# Mutating a minibinder against a stress-response A/B barrel protein

The target is a stress-response A/B barrel domain-containing protein from Pseudomonadota.

Target sequence: MIRHVVLIRFRSDMSEAQISAIFNELHELEGRLPGLRAITSGRSKSPEKMERGYMHGFVADFDDWDALQAYQDDLQHQNVGAKLVASAESGKEGILCFDIEVIDRAD

Starting binder: GINVKDLIVVSNEEDLSEKALEIIKEKQKKYGLSDDDLVIFETEDGEFVVLAANDKTNTYVIFLIDPDGELYEIRFDDKKDYQEFLRELFGDFV

Predicted starting complex, target first:
Amino acid sequence: MIRHVVLIRFRSDMSEAQISAIFNELHELEGRLPGLRAITSGRSKSPEKMERGYMHGFVADFDDWDALQAYQDDLQHQNVGAKLVASAESGKEGILCFDIEVIDRAD
Amino acid sequence: GINVKDLIVVSNEEDLSEKALEIIKEKQKKYGLSDDDLVIFETEDGEFVVLAANDKTNTYVIFLIDPDGELYEIRFDDKKDYQEFLRELFGDFV
Repeated sequence: MIRHVVLIRFRSDMSEAQISAIFNELHELEGRLPGLRAITSGRSKSPEKMERGYMHGFVADFDDWDALQAYQDDLQHQNVGAKLVASAESGKEGILCFDIEVIDRAD
Repeated sequence: GINVKDLIVVSNEEDLSEKALEIIKEKQKKYGLSDDDLVIFETEDGEFVVLAANDKTNTYVIFLIDPDGELYEIRFDDKKDYQEFLRELFGDFV
């Protein structure tokens, strides 16, 4: 399984409603893209307060690297990506992307 | 050029100028594009930048509409050229 983690520092002029609308568009990919297992998104509520300004993010889980590639090639996803970069503080420099290959823990 | 960090997402038609809305609706009809096929941005200078793509119609275009209503259109022959242009502008897709 591939876990795609994206953390965003949104610009200060972005409201929670605007951010939620962007994440809702991302959630519309669920059930359409083959091998996309789930997307979860939200704002940090961490009591540790170590976000370093990355207060929002999402996690997308994929069956394999081919499923992630299909996501990368999808126009609807690319439209969301353009909105994220434009809405991030300092553009793409306000986005942290982290991909890990994980082993399913189901016995 | 276009500076991505100066772009503001336009989510409501009421935030478009009358001229920009008219042009965008005409282009949607011309290319068979739904509202879901578009991403619309506004620049600090009052220009509108529209990303428009639909695989079913092989449509891959970018519109620039200046404050005077002058239209500049960049049409791409295939999806890969459009995506490469977007990667240069917005970076890798997240």

Every structure and outcome here is a computed prediction, untested by experiment.

## Phe41→Leu/Phe90→Tyr

In the starting binder, our initial reference, strand residue Phe41 rests against target Ala82, Lys83 and Ala86, while helix residue Phe90 meets target Ala82 and Val85. With both mutations, predicted binding drops sharply.

Tyr90 keeps its partners, but Leu41 only grazes Ala86. Leucine may be too small to cover this helix face, though tyrosine's added hydroxyl could also contribute.

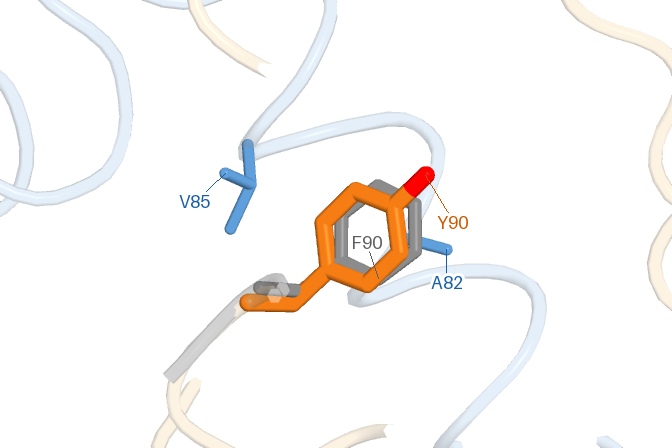
Phe90→Tyr beside target Ala82 and Val85, with the old side chain gray, the new one orange and target residues blue. Here and below, any dashes link polar atoms that lie close in one sampled model; the discussion ignores those that don't recur across predictions.

## Tyr82→Ser/Val94→Ile

The binder's Tyr82 leans on target Leu75. Its terminal Val94 touches target Val6 and forms backbone hydrogen bonds to His4 and Tyr71. For this variant, predicted affinity declines.

Ile94 adds contacts with target His77, Phe58 and Ile95, but Ser82 loses Leu75, and binder Gln83 stops packing against target Gln78. Losing the ring's hydrophobic cover plausibly outweighs the additions.

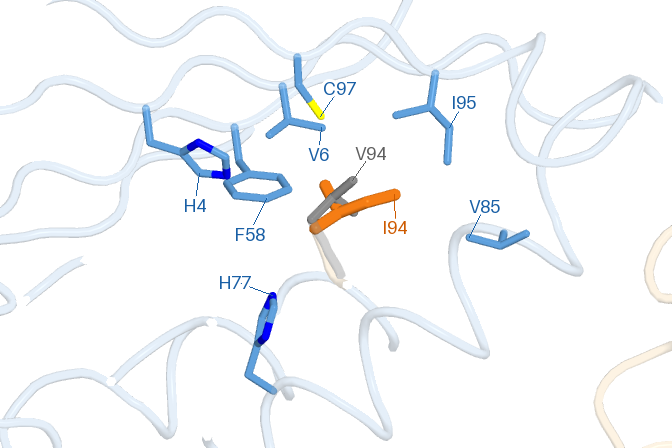
Val94→Ile among target His4, Val6, Phe58, His77 and Ile95.

## Lys5→Leu

Lys5, in a binder loop, lies against target Ser90. The leucine variant is expected to gain affinity, and it becomes the reference.

Leu5 touches the same serine, while binder Leu7 loses a backbone hydrogen bond to target Arg11. These contacts don't explain the gain, although an uncharged side chain may be easier to bury here.

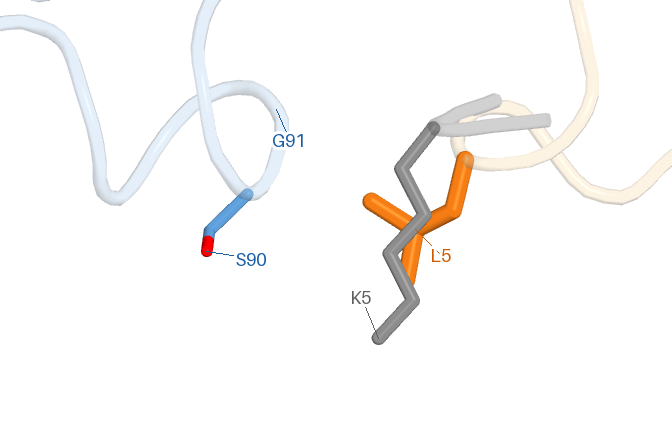
Lys5→Leu near target Ser90 and Gly91.

## Leu7→Tyr/Val94→His

Binder Leu7 now only brushes target Arg11 and Ala86, while Val94 sits against target Val6 and Ile95, with backbone bonds to His4 and Tyr71. The pair's computed effect on binding is strongly unfavorable.

Yet Tyr7 restores the bond to Arg11, and His94 keeps its contacts and adds target Cys97. A polar ring may be costly among hydrophobic neighbors, but neither mutation is isolated.

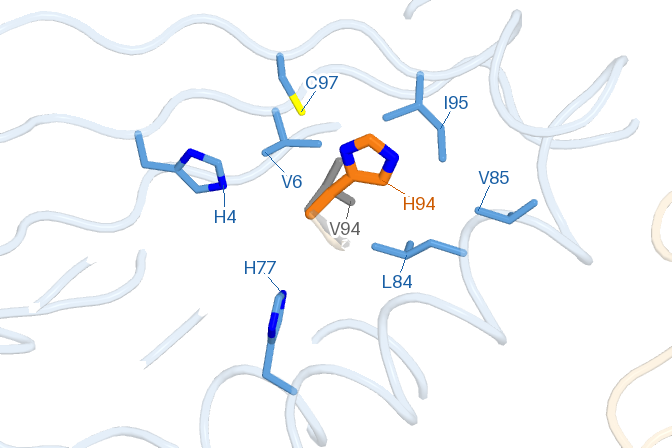
Val94→His near target His4, Val6, Ile95 and Cys97.

## Val39→Ile/Phe41→Ser

These binder strand residues face a target helix, Val39 at Asn79 and Lys83, Phe41 at Ala82 and Ala86. The mutated interface is predicted to bind much worse.

The binder can no longer be placed reliably, so its contacts are unknown. Both designs that remove Phe41 fare badly, suggesting the ring matters, though each carries another mutation.

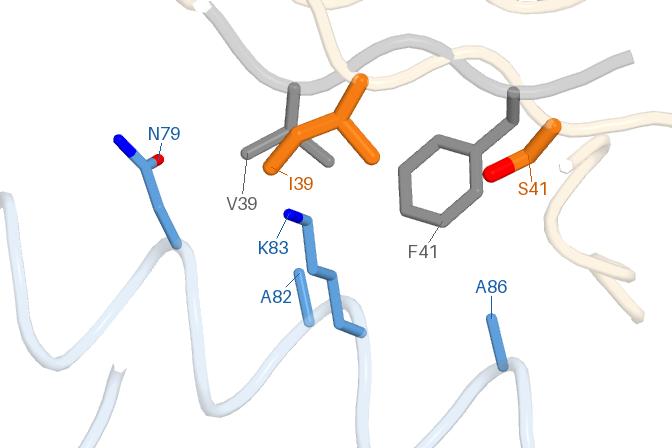
Val39→Ile/Phe41→Ser with target Asn79, Ala82, Lys83 and Ala86.

## Ile8→His/Ser11→Phe

Binder Ile8 skims target Arg11, and the binder's loop residue Ser11 has no consistent partner. I read the prediction as a gain for binding, and both mutations join the reference.

His8 lies against Arg11 and hydrogen-bonds to it. Phe11 reaches target Met14, Gln18, Ala21 and Ile22, a largely hydrophobic patch suited to an aromatic ring. Either or both could account for the gain.

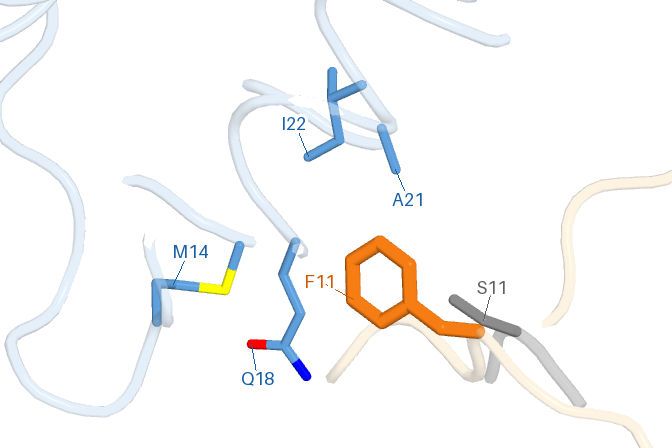
Ser11→Phe against target Met14, Gln18, Ala21 and Ile22.

## Asp55→Gln

Asp55, in a binder loop, makes glancing contact with target Leu75. Glutamine leaves predicted binding flat, and the reference stands.

Gln55 is equally peripheral, which probably makes the charge unimportant. Binder Lys79 gains a hydrogen bond to the backbone of target Asp73, without evident benefit.

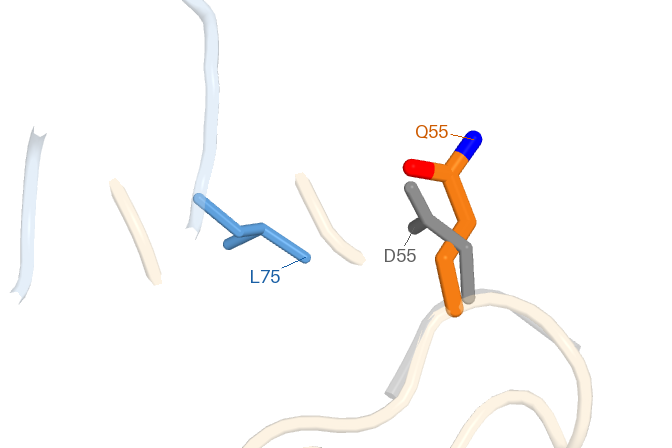
Asp55→Gln near target Leu75.

## Val4→Ile/Asp92→Ser

Binder Val4 grazes target Val85 and Ala86, while Asp92 has no stable contact. Modelled affinity holds steady.

Ile4 additionally brushes target Gly91, Ser92 brushes Val85, and binder Phe93 gains a backbone bond to target His77. These additions seem too marginal to matter.

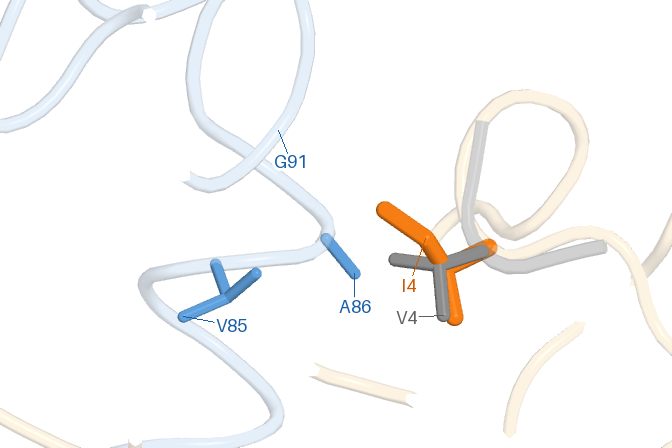
Val4→Ile near target Val85, Ala86 and Gly91.

## Ile74→Leu

Ile74 sits on a binder strand with no regular target contact. The variant is expected to keep the reference's affinity.

Leu74 finds no partner either, so this conservative swap probably goes unnoticed by the target.

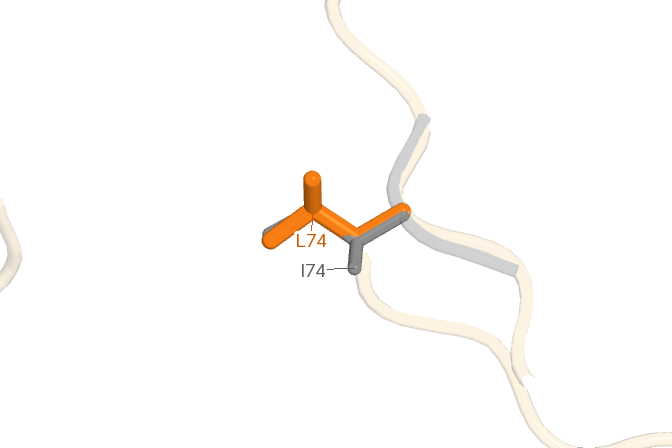
Ile74→Leu, with no target residue close enough to draw.

## Phe11→Leu

The binder's Phe11 spans target Met14, Gln18, Ala21 and Ile22. Leucine's predicted effect on binding is unfavorable.

Leu11 retains only Gln18. This single mutation shows that position 11 matters in the model, and suggests that being hydrophobic is insufficient: the side chain needs the breadth to cover the patch.

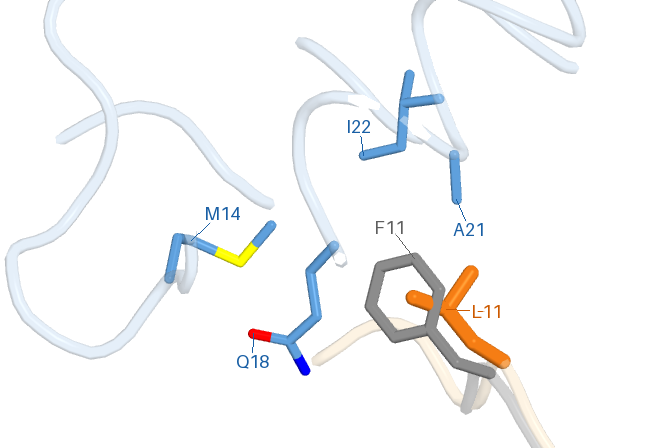
Phe11→Leu beside target Met14, Gln18, Ala21 and Ile22.

## Thr59→Ile/Phe93→Pro

Binder Thr59 has no lasting target contact, and Phe93, near the chain's end, skims target Gln72. This interface is predicted to bind no differently.

Ile59 remains uninvolved, while Pro93 nestles against target Gln72, His77 and Gln78, with a backbone bond to Gln72. Binder Tyr60, Leu86 and Arg87 gain contacts too, so a busier interface need not be a better one.

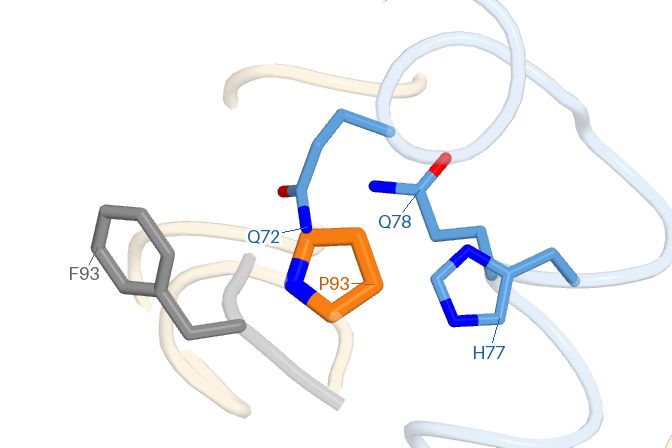
Phe93→Pro near target Gln72, His77 and Gln78, with the old binder overlaid on the new pose.

## His8→Tyr/Tyr60→Trp

Binder His8 touches and hydrogen-bonds to target Arg11, while Tyr60 just reaches target Leu75. As I read the prediction, this pair is a non-event for binding.

Tyr8 keeps the packing without the bond, and Trp60 stays marginal. That hydrogen bond therefore looks dispensable, at least with a ring still against the arginine.

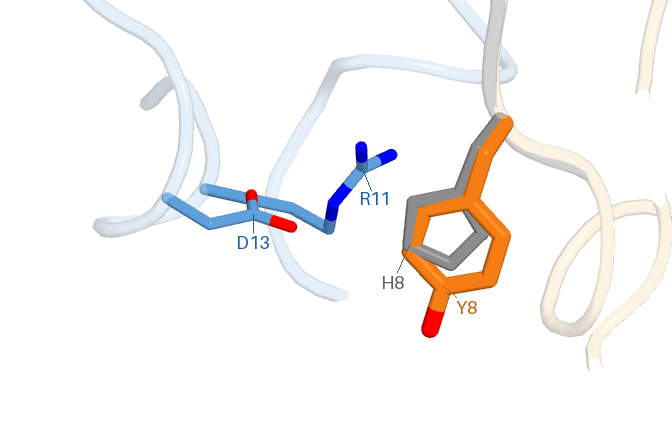
His8→Tyr near target Arg11 and Asp13.

## Ala53→Gly/Phe93→Pro

Binder strand residue Ala53 contacts target Leu75, and Phe93 grazes target Gln72. Computed binding stays level with the reference.

Gly53 nearly loses Leu75, while Pro93 again meets target Gln72, His77 and Gln78. Either alanine's methyl contributes little or proline offsets its loss.

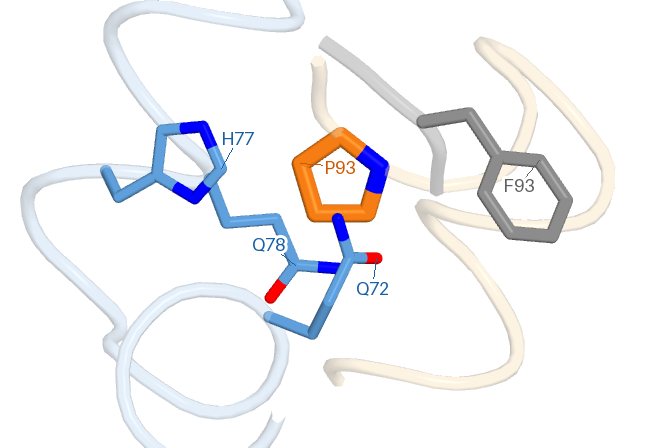
Phe93→Pro beside target Gln72, His77 and Gln78, with the old binder superimposed on the new pose.

## Asn12→Glu/Asp36→Glu

In the binder's loops, Asn12 lacks a steady partner and Asp36 brushes target Asn79. Predicted affinity is essentially unchanged.

Neither glutamate adds a contact, so both probably remain mostly in solvent.

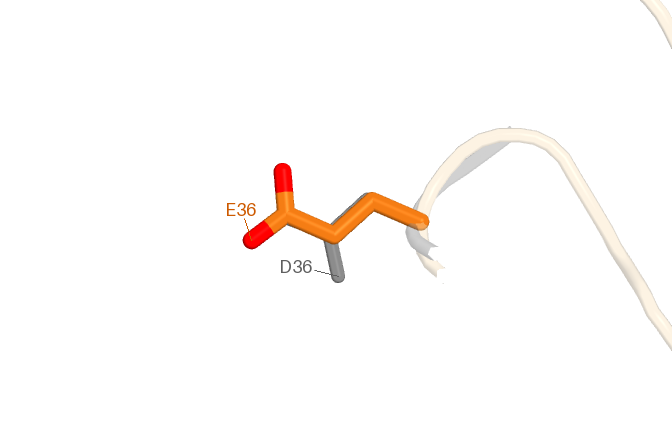
Asp36→Glu, with no target residue near enough to show.

## Phe93→Pro

Here the binder's Phe93, lightly touching target Gln72, changes alone. The variant is expected to match the reference's affinity.

Pro93 makes its familiar contacts, binder Gln83 and Leu86 add interactions with target Gln78, and binder Arg87 bonds to Gln72's backbone. Proline seems to rearrange this region without improving it, which also suggests that the accompanying Thr59→Ile and Ala53→Gly cost little.

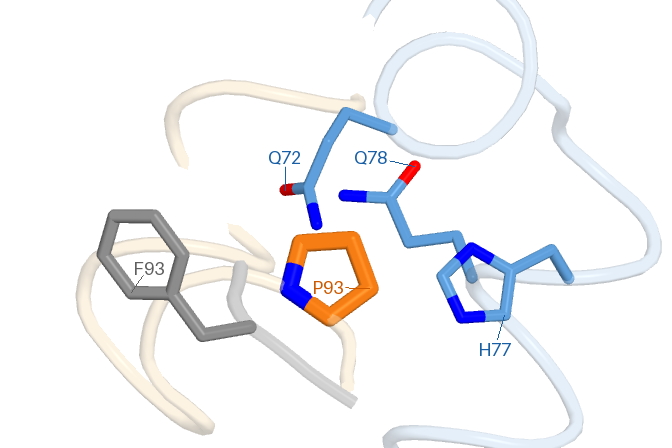
Phe93→Pro with target Gln72, His77 and Gln78, the old binder laid over the new pose.

## Val39→Thr/Phe93→Pro

Binder Val39 lies against target Asn79 and Lys83, and Phe93 skims target Gln72. The pair has no appreciable effect on predicted binding.

Thr39 keeps only Lys83, which binder Phe41 now touches too, and Pro93 behaves as before. Threonine's valine-like shape probably suffices beside these polar residues.

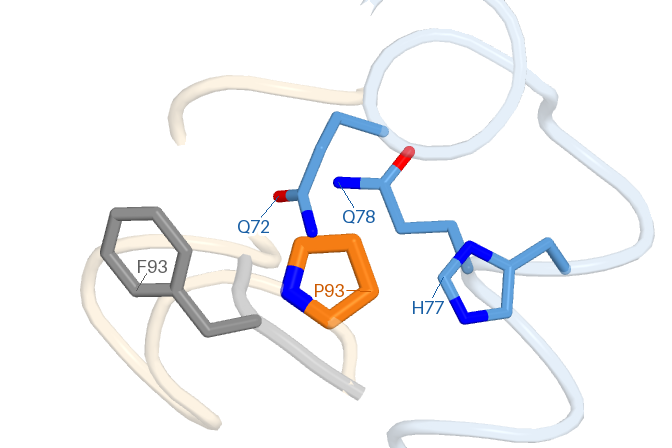
Phe93→Pro against target Gln72, His77 and Gln78, with the old binder aligned to the new pose.

## Gln83→Asp

The binder's helix residue Gln83 hydrogen-bonds to target Asp73's backbone and to Gln78, which it also rests against. The modelled interface binds about as well with aspartate.

Asp83 keeps the Gln78 bond but brings a negative charge near Asp73. Compensation may come from binder Lys79 bonding to Asp73's backbone, and from binder Asp55 and Val94 packing against target Leu75 and Cys97, respectively.

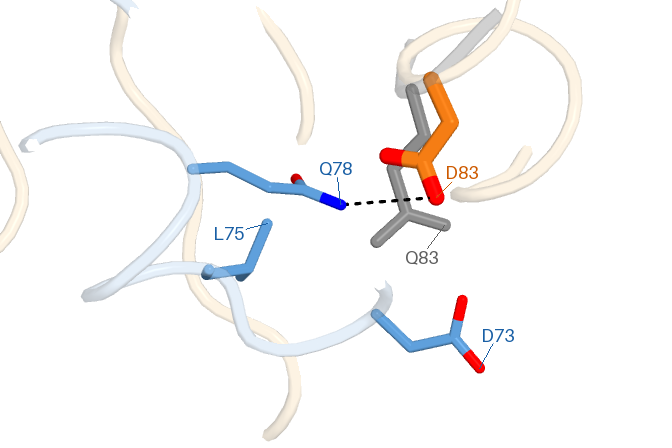
Gln83→Asp near target Asp73, Leu75 and Gln78.

## The best design

The best design carries Lys5→Leu/Ile8→His/Ser11→Phe. Its interface is confidently modelled, and its predicted binding is far better than the starting binder's.

Final binder: GINVLDLHVVFNEEDLSEKALEIIKEKQKKYGLSDDDLVIFETEDGEFVVLAANDKTNTYVIFLIDPDGELYEIRFDDKKDYQEFLRELFGDFV

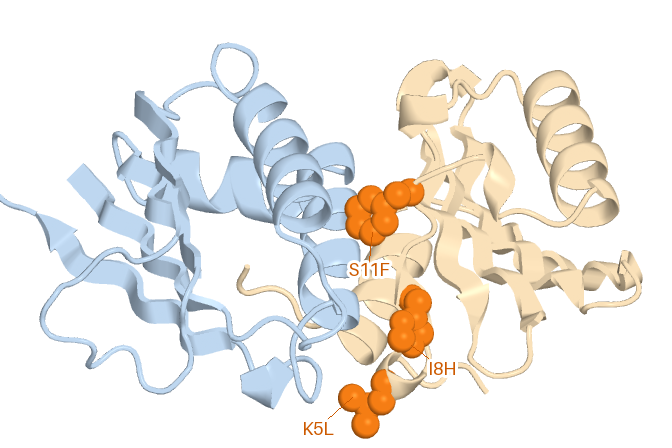
The final complex, with the target pale blue, the binder pale orange and the mutated side chains as orange spheres.

## What this target wants

The predictions favor broad aromatic side chains over the target's hydrophobic patches. The clearest case is binder Phe11, covering target Met14, Gln18, Ala21 and Ile22. Paired mutations suggest also keeping binder Phe41 over target Ala82 and Ala86, and binder Tyr82 on target Leu75. Binder Phe90, against target Ala82 and Val85, is safest left alone.

Elsewhere on the binder, leucine is favored over lysine at position 5, beside target Ser90. Position 8 accepts histidine or tyrosine against target Arg11, position 39 valine or threonine against target Lys83, and position 83 glutamine or aspartate bonding to target Gln78. Terminal Val94, whose backbone bonds to target His4, Tyr71 and His77, is worth retaining, since both replacements appear in designs predicted to be weaker.

The predictions discourage shrinking the aromatics at binder positions 11, 41 and 82, or combining Tyr7 with His94. They also warn against chasing contacts for their own sake: Pro93 repeatedly adds them with no predicted gain.